A nanobody against a Rhodococcus anti-sigma factor antagonist

Our target is an anti-sigma factor antagonist from an unclassified Rhodococcus: MNRNHDTRSVEVTTARDGSVLIVSVRGDLDLDSTPMLTAALDRALSQTMPSAVIVDLTEVAFLSSTGMTALIDTHRRIGALAVVSNGPATTRPLMLVGLDEMLSLHADLDTALAAVSS

We start from this nanobody: EVQLVESGGGLVQPGGSLRLSCAASGFTVDDYLMSWVRQAPGKGLEWVSYILPGTDWTNYADSVKGRFTISRDNSKNTLYLQMNSLRAEDTASYYCARHYDSVDDIDVWGQGTLVTVSS

Backbone model:
Amino acid sequence: MNRNHDTRSVEVTTARDGSVLIVSVRGDLDLDSTPMLTAALDRALSQTMPSAVIVDLTEVAFLSSTGMTALIDTHRRIGALAVVSNGPATTRPLMLVGLDEMLSLHADLDTALAAVSS
Amino acid sequence: EVQLVESGGGLVQPGGSLRLSCAASGFTVDDYLMSWVRQAPGKGLEWVSYILPGTDWTNYADSVKGRFTISRDNSKNTLYLQMNSLRAEDTASYYCARHYDSVDDIDVWGQGTLVTVSS
């Protein structure tokens, strides 16, 4: 099963809405797949520094401790980070480790965009 | 050959302090979500604290916030729980735990160390 769990367990896409970088994640953010997220962020941030980053987790089925560390690291790199989380697979672990107080959590992308755009 | 070995438990009076240690071998503690979990006599498991891999980010159960501090010394590959202002309800066996990948996925347990808070 190891080869069936390569990069196909997660899909990371990026898009820009003005100066805001939107990073959409689908699948499992686990120990093996989280590097796909961090690599996508590193690439996008090296090209043009956005005014804010939104990480959209609405299609994430599993959020690991390593995935949560990646969100913390992104927050430290970017002063304006919002996270879209609206299901038990992502909201519950974020609340249990207390990241719901540090991260700007939103139930949908439109609300997150409004928050980072002022 | 992954192991967690707790130490530092004992008998302490209410209001006292103890520091529990959890020495890890066979893996690097900073690479994993680590936690403390306790079990009071006749009760179920109660999560006490988490520390996330690769960061100093921590969280605590409401029952221990402000009194307990989880920490990690990467040079000694050791997890700690500093317990201050101890109360009778803190009496329990305390376990350190390694999570494989999620808050729910504990794959390594220590043997536990007993803390008794009694006057």
């Amino acid at each position: 099963m190891n080869r069936n769990h390569d990069t196909r367990s997660v899909e990371v896409t990026t898009a820009r809405d003005g100066s805001v970088l939107i990073v959409s994640v689908r699948g499992d953010l686990d120990l093996d797949s989280t590097p796909m997220l961090t690599a996508a962020l590193d690439r996008a941030l090296s090209q043009t520094m956005p005014s804010a980053v939104i990480v959209d987790l609405t299609e994430v089925a599993f959020l690991s401790s390593t995935g949560m560390t990646a969100l913390i690291d992104t927050h430290r790199r970017i002063g304006a980070l919002a996270v879209v989380s609206n299901g038990p697979a992502t909201t519950r672990p974020l609340m249990l480790v207390g990241l719901d107080e540090m991260l700007s959590l939103h139930a949908d992308l439109d609300t997150a965009l409004a928050a980072v755009s002022s | 050959e992954v192991q967690l070995v707790e130490s530092g438990g004992g008998l302490v009076q209410p209001g006292g302090s103890l520091r529990l240690s959890c020495a890890a071998s066979g893996f690097t503690v900073d690479d994993y979500l680590m936690s403390w979990v306790r079990q009071a006599p006749g009760k179920g498991l109660e999560w006490v604290s988490y520390i996330l891999p690769g960061t100093d980010w921590t969280n605590y159960a409401d029952s221990v916030k402000g009194r307990f501090t989880i920490s990690r010394d990467n040079s000694k590959n050791t997890l700690y729980l500093q317990m201050n202002s101890l109360r009778a309800e803190d009496t329990a066996s305390y376990y350190c735990a390694r999570h494989y990948d999620s808050v729910d996925d504990i794959d390594v347990w220590g043997q536990g160390t007993l803390v008794t808070v009694s006057s």

The site is mostly helical. The target's Met68, Ile72, Leu96, Val97, Leu99 and Met102 form a hydrophobic patch, with Ser64, Ser65, Thr66 and Phe62 nearby, along with the charged Asp73, Arg76 and Arg92. The nanobody approaches mainly through CDR2 and CDR3, and we number it sequentially.

Every structure and outcome here is computed, and none is measured. Each design is compared with its parent, the best design so far.

Design 1. The P53R+V103I variant is predicted to associate about as readily as the parent, which we keep. In CDR2, Arg53 preserves proline's contacts and adds a hydrogen bond to the target's Thr66. In CDR3, Ile103 holds the target's Leu96 but loses Pro93. Gain and loss may cancel.

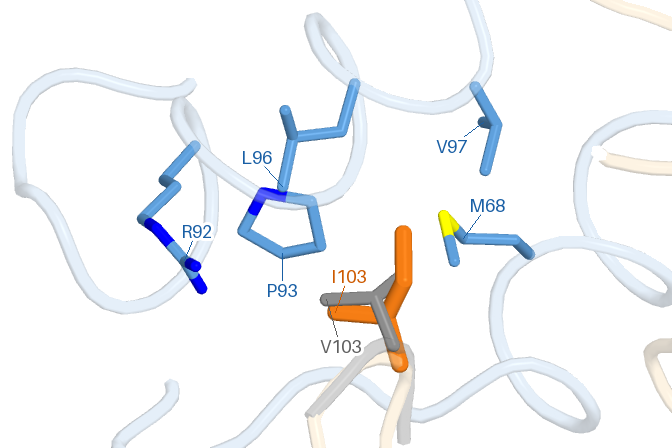
V103I near the target's Pro93 and Leu96, with the old side chain gray, the new one orange and target residues blue. Here and below, any dashes link polar atoms that lie close in one sampled model; some don't hold up in repeat predictions, and the text doesn't count them.

Design 2. The sequence containing L33I+P53L is predicted to bind far more loosely. In the parent, Leu33 of CDR1 and Pro53 both lean on the target's Ser65. The variant has no reliable pose, so contacts cannot tell us which change matters.

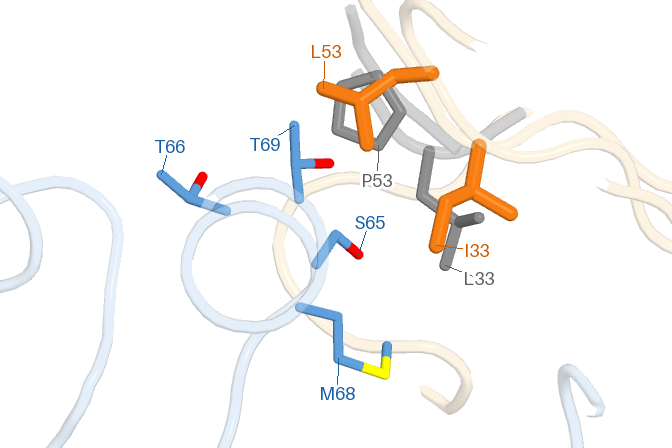
L33I+P53L beside the target's Ser65, Thr66 and Thr69.

Design 3. L52R+P53L is likely very detrimental to binding. The parent's Leu52, in CDR2, rests against the target's Met68 and Val97. We get no trustworthy pose, though burying a charge in that greasy spot is a plausible cost.

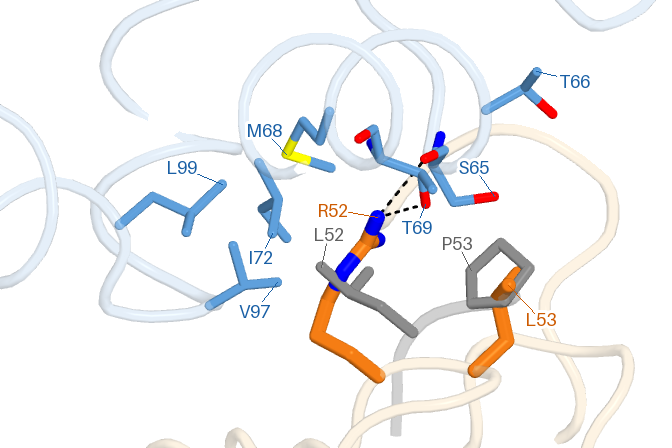
L52R+P53L with the target's Ser65, Met68 and Val97.

Design 4. We expect the L33S+T55Y variant to associate far less readily, and its placement is uncertain. Serine shortens the side chain that meets the target's Ser65, while tyrosine adds bulk where CDR2's Thr55 fits against the target's Thr69 and Ile72. Either could be responsible.

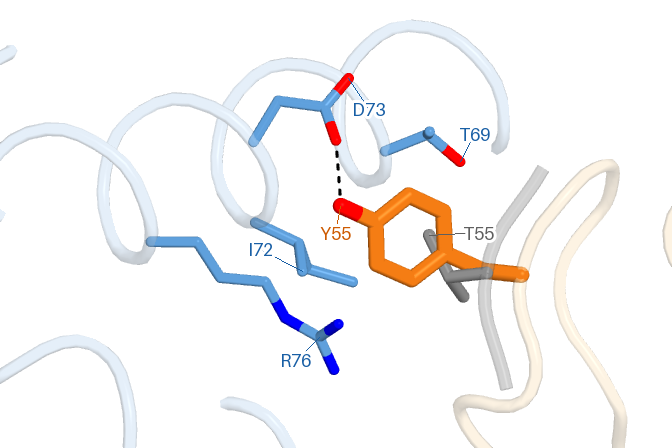
T55Y near the target's Thr69 and Ile72.

Design 5. With Y100T+V103L, predicted binding is about unchanged, so the parent stays. CDR3's Tyr100 only grazes the target's Leu31, and threonine makes no lasting contact. Leu103 keeps the target's Pro93 and Leu96 and reaches Val97, which our Leu52 gives up. Position 103 seems to accept several aliphatic shapes.

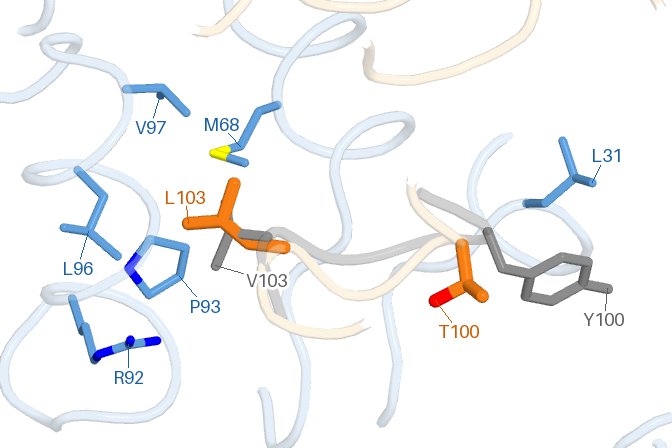
Y100T+V103L with the target's Leu31, Pro93, Leu96 and Val97.

Design 6. D101T+S102P is likely to harm binding greatly. In the parent's CDR3, Asp101 hydrogen-bonds to the target's Leu31 and Ser65, and Ser102 touches Phe62. No dependable pose emerges. Losing the carboxylate could disrupt this network, as could stiffening the loop with proline.

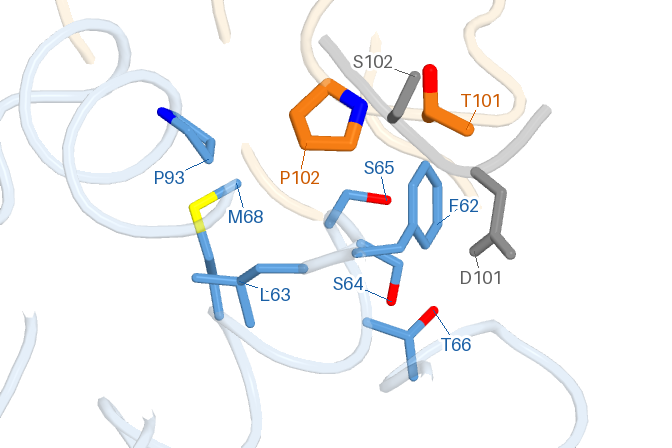
D101T+S102P laid onto the parent's pose, near the target's Phe62, Ser64 and Ser65.

Design 7. The W57E+N59L variant is modelled as associating far less readily, with no settled pose. In CDR2, Trp57 covers the target's Ile72, Gly98, Leu99 and Met102 and bonds to the Val97 backbone, while Asn59 bonds to the Leu96 backbone. The changes remove a large hydrophobic ring and both side-chain donors, which probably explains the loss.

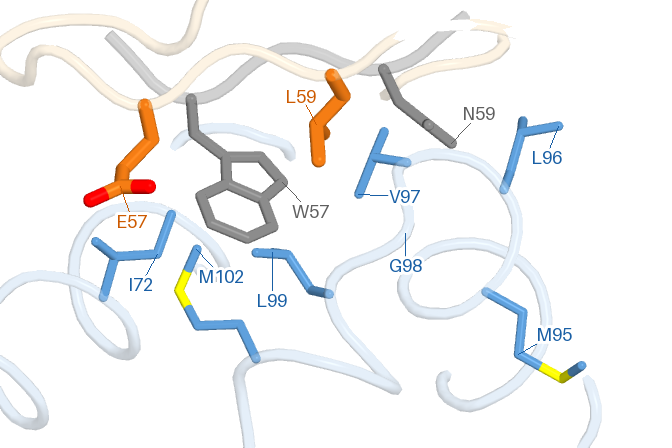
W57E+N59L with the target's Ile72, Leu96, Val97 and Leu99.

Design 8. The sequence containing T55R+Y100F is predicted to bind more loosely. Arg55 forms a salt bridge with the target's Asp73, but leaves Ile72 and approaches the positive Arg76, which may outweigh the gain. Phe100 has no stable contact.

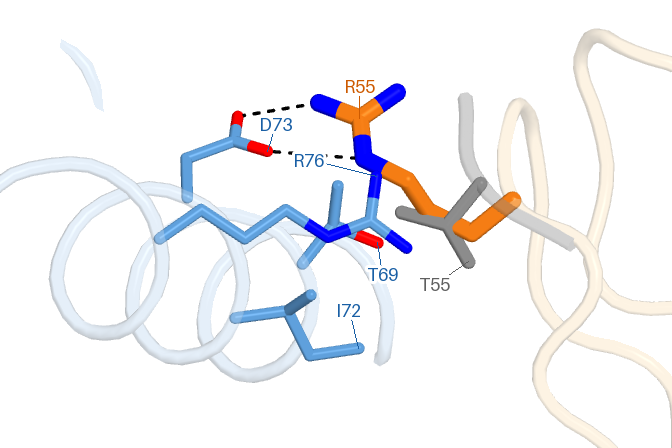
T55R near the target's Asp73 and Arg76.

Design 9. Y50L+T55N is likely beneficial for binding, and becomes the parent. Leu50, in CDR2, meets the target's Val97 as tyrosine did, with less bulk. Asn55 trades packing on the target's Thr69 and Ile72 for a hydrogen bond to Asp73. A neutral donor may suit a spot beside both Asp73 and Arg76, but we cannot divide the credit.

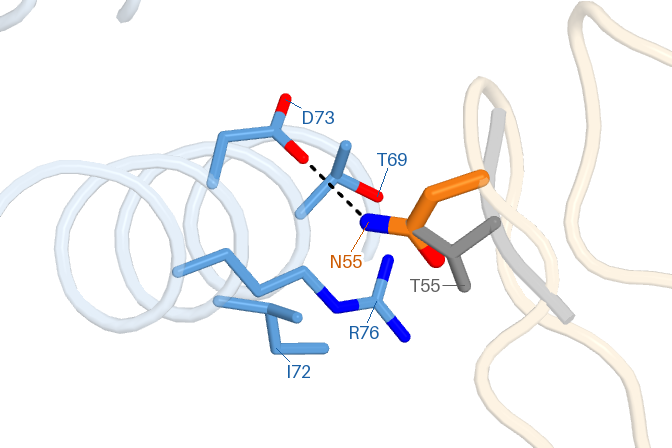
T55N with the target's Thr69, Ile72 and Asp73.

Design 10. We expect the L50E+T58M variant to associate less readily. Glu50 still touches the target's Val97, presumably a poor neighbor for a charge, and our Leu52 loses the target's Met68. In CDR2, Thr58 only brushes that valine, and methionine finds no regular partner.

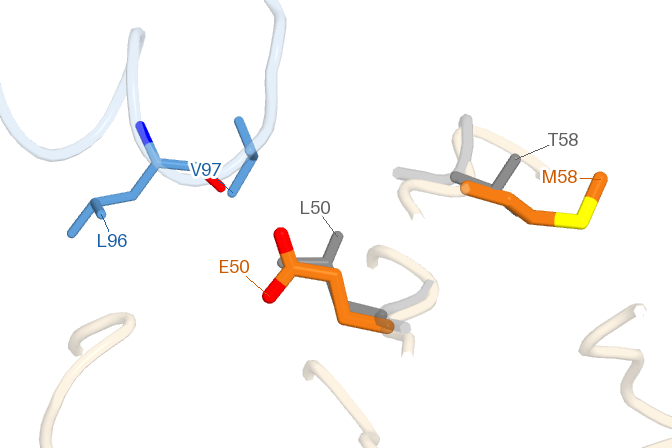
L50E+T58M beside the target's Leu96 and Val97.

Design 11. With L33I+L50M, predicted binding is far looser. Ile33 and Met50 keep their target partners, Ser65 and Val97. Elsewhere, our Leu52 loses the target's Met68, and our Asp101 loses a backbone hydrogen bond to Ser65. Conservative changes may shift their neighbors, though that only partly explains so large a drop.

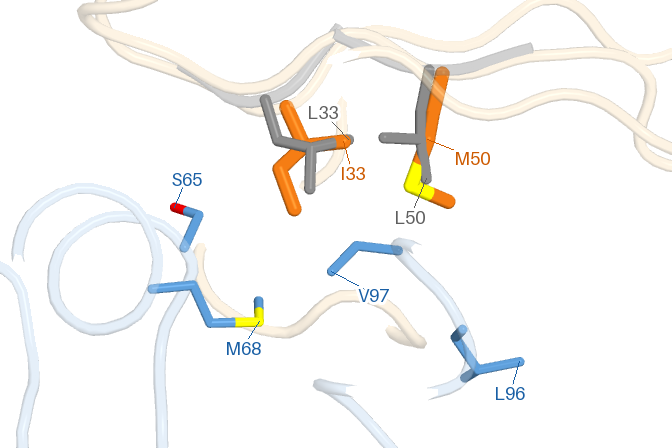
L33I+L50M with the target's Ser65, Met68 and Val97.

Design 12. Y100T+D101E likely benefits binding, and we carry both forward. The longer Glu101 hydrogen-bonds to the target's Ser64 and Thr66, adds packing on Leu31 and Ser64, and keeps the backbone bond to Ser65, which Thr100 just grazes. Hydroxyls are good partners for a carboxylate, and that may offset our Asn59 losing its hydrogen bond.

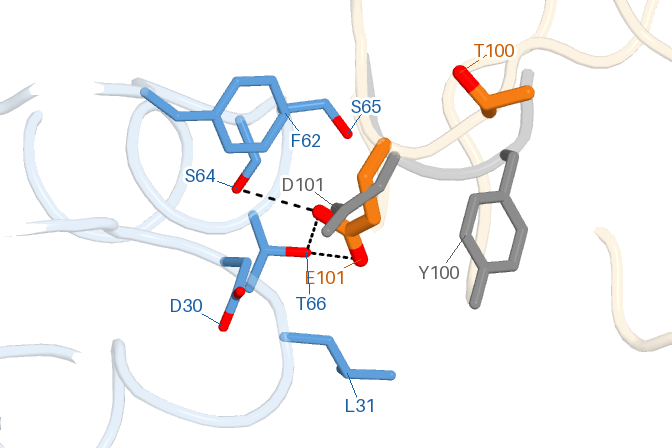
Y100T+D101E near the target's Ser64, Ser65 and Thr66.

Design 13. The L52S+S102A variant is predicted to associate far less readily, and cannot be placed reliably. Serine removes much of the side chain that lies against the target's Ser65 and Met68, and alanine strips the hydroxyl from the residue beside Phe62. Lost hydrophobic packing is one reasonable guess.

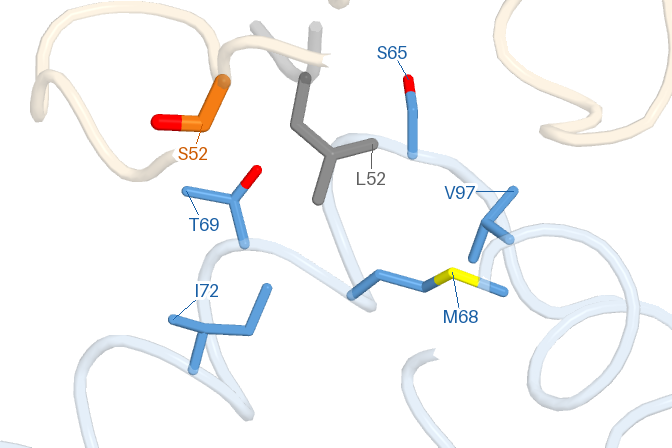
L52S with the target's Ser65 and Met68.

Design 14. The sequence containing V29I+E101D is predicted to bind about as tightly, so we keep the parent. Position 29, in CDR1, stays clear of the target. Asp101 also bonds to the target's Ser64 and Thr66, so either acid seems workable, and we should hesitate to credit glutamate alone for design 12.

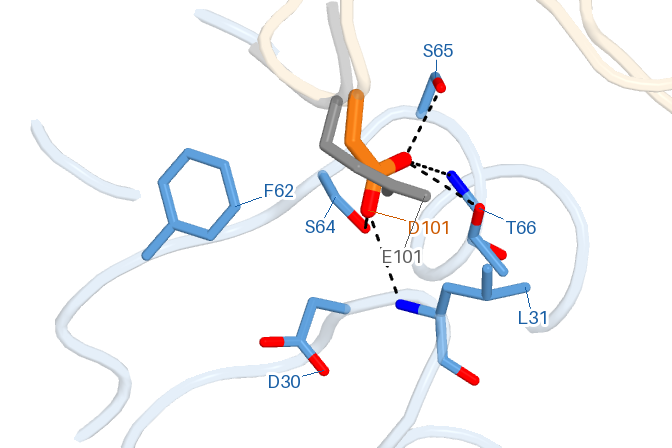
E101D among the target's Leu31, Ser64 and Thr66.

Design 15. L50Y+E101D is likely very detrimental to binding. Tyr50 touches the target's Leu96 as well as Val97, and Asp101 bonds much as before, though it now also touches the target's Asp30. Since design 14 tolerates aspartate, suspicion falls on tyrosine or the combination, but the contacts give no clear cause.

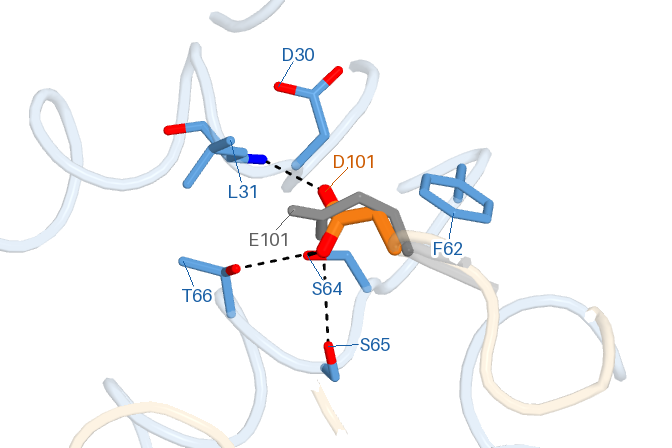
E101D near the target's Asp30, Ser64 and Thr66.

Design 16. We expect the L52I+P53L variant to associate more readily, and it becomes the parent. Ile52 keeps the target's Met68 and exchanges Ser65 for Ile72, a better hydrophobic match. Leu53 retains proline's contacts and extends to the target's Thr66, whose backbone now bonds to our Glu101. So Leu53 can be accommodated, which suggests that the accompanying changes matter in designs 2 and 3.

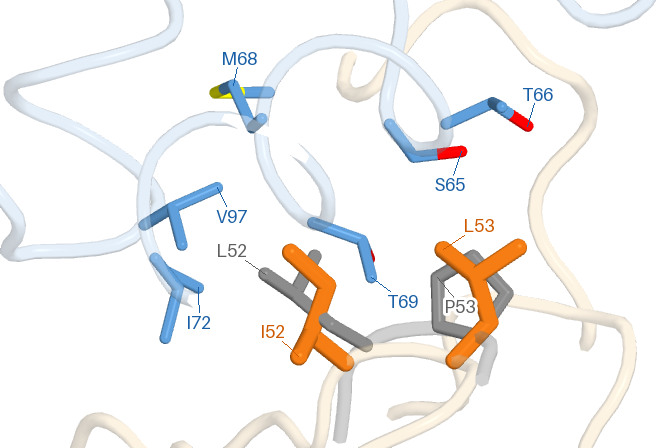
L52I+P53L with the target's Ser65, Thr66, Met68 and Ile72.

Design 17. With N59Q+S102T, predicted binding is far looser. Gln59 lacks the hydrogen bond that this parent's Asn59 makes to the target's Leu96 backbone, while Thr102 still touches Phe62. Our Ile52 also loses the target's Met68 and Ile72, and our Leu53 loses Ser65, suggesting that the slightly larger side chains unseat CDR2.

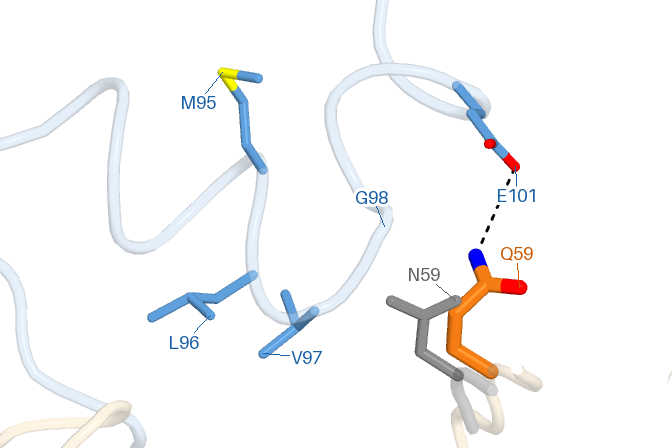
N59Q beside the target's Leu96, Val97 and Gly98.

Design 18. L50R+D56G is likely detrimental to binding, so the parent stays. Arg50 bonds to the target's Leu96 backbone but abandons Val97. In CDR2, Gly56 gives up aspartate's salt bridge with the target's Arg76. The new contacts apparently fail to repay those losses.

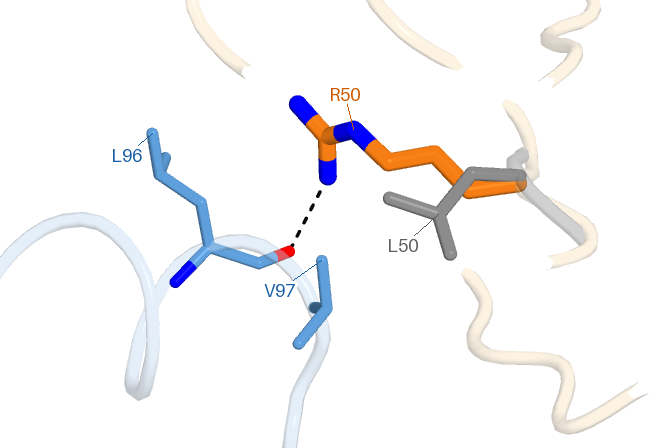
L50R with the target's Leu96 and Val97.

The best design overall is design 16, which carries Y50L+L52I+P53L+T55N+Y100T+D101E and is predicted to bind far better than the start, with a confidently modelled interface: EVQLVESGGGLVQPGGSLRLSCAASGFTVDDYLMSWVRQAPGKGLEWVSLIILGNDWTNYADSVKGRFTISRDNSKNTLYLQMNSLRAEDTASYYCARHTESVDDIDVWGQGTLVTVSS

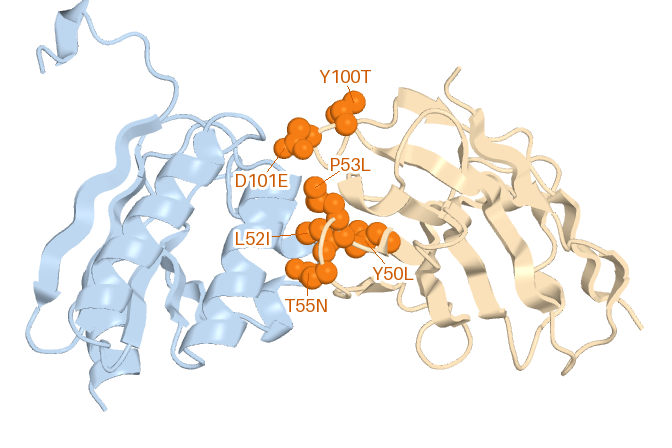
The final complex, with the target pale blue, the nanobody pale orange and the side chains that differ from the start as orange spheres.

So what does this target want? Because the changes come in pairs, single-position preferences are inferences. The predictions favor hydrophobic CDR2 side chains over the helical patch: Leu50 on the target's Val97, Ile52 on Met68 and Ile72, Leu53 on Ser65 and Thr66, and Trp57 over Ile72, Leu99 and Met102. Around these, they favor short amides, with Asn55 bonding to the target's Asp73 and Asn59 to its Leu96 backbone.

In CDR3, they favor an acid at 101 for the target's Ser64 and Thr66, serine at 102 beside Phe62, and an aliphatic residue at 103 near Leu96. The best design also retains Leu33 against the target's Ser65, and salt bridges from Asp56 and Asp104 to the target's Arg76 and Arg92.

The predictions argue against charges at 50, 52 or 57, long or bulky side chains at 55, and shrinking 52. They also urge caution at 33, 50, 59 and 102, where even conservative changes accompany large predicted losses.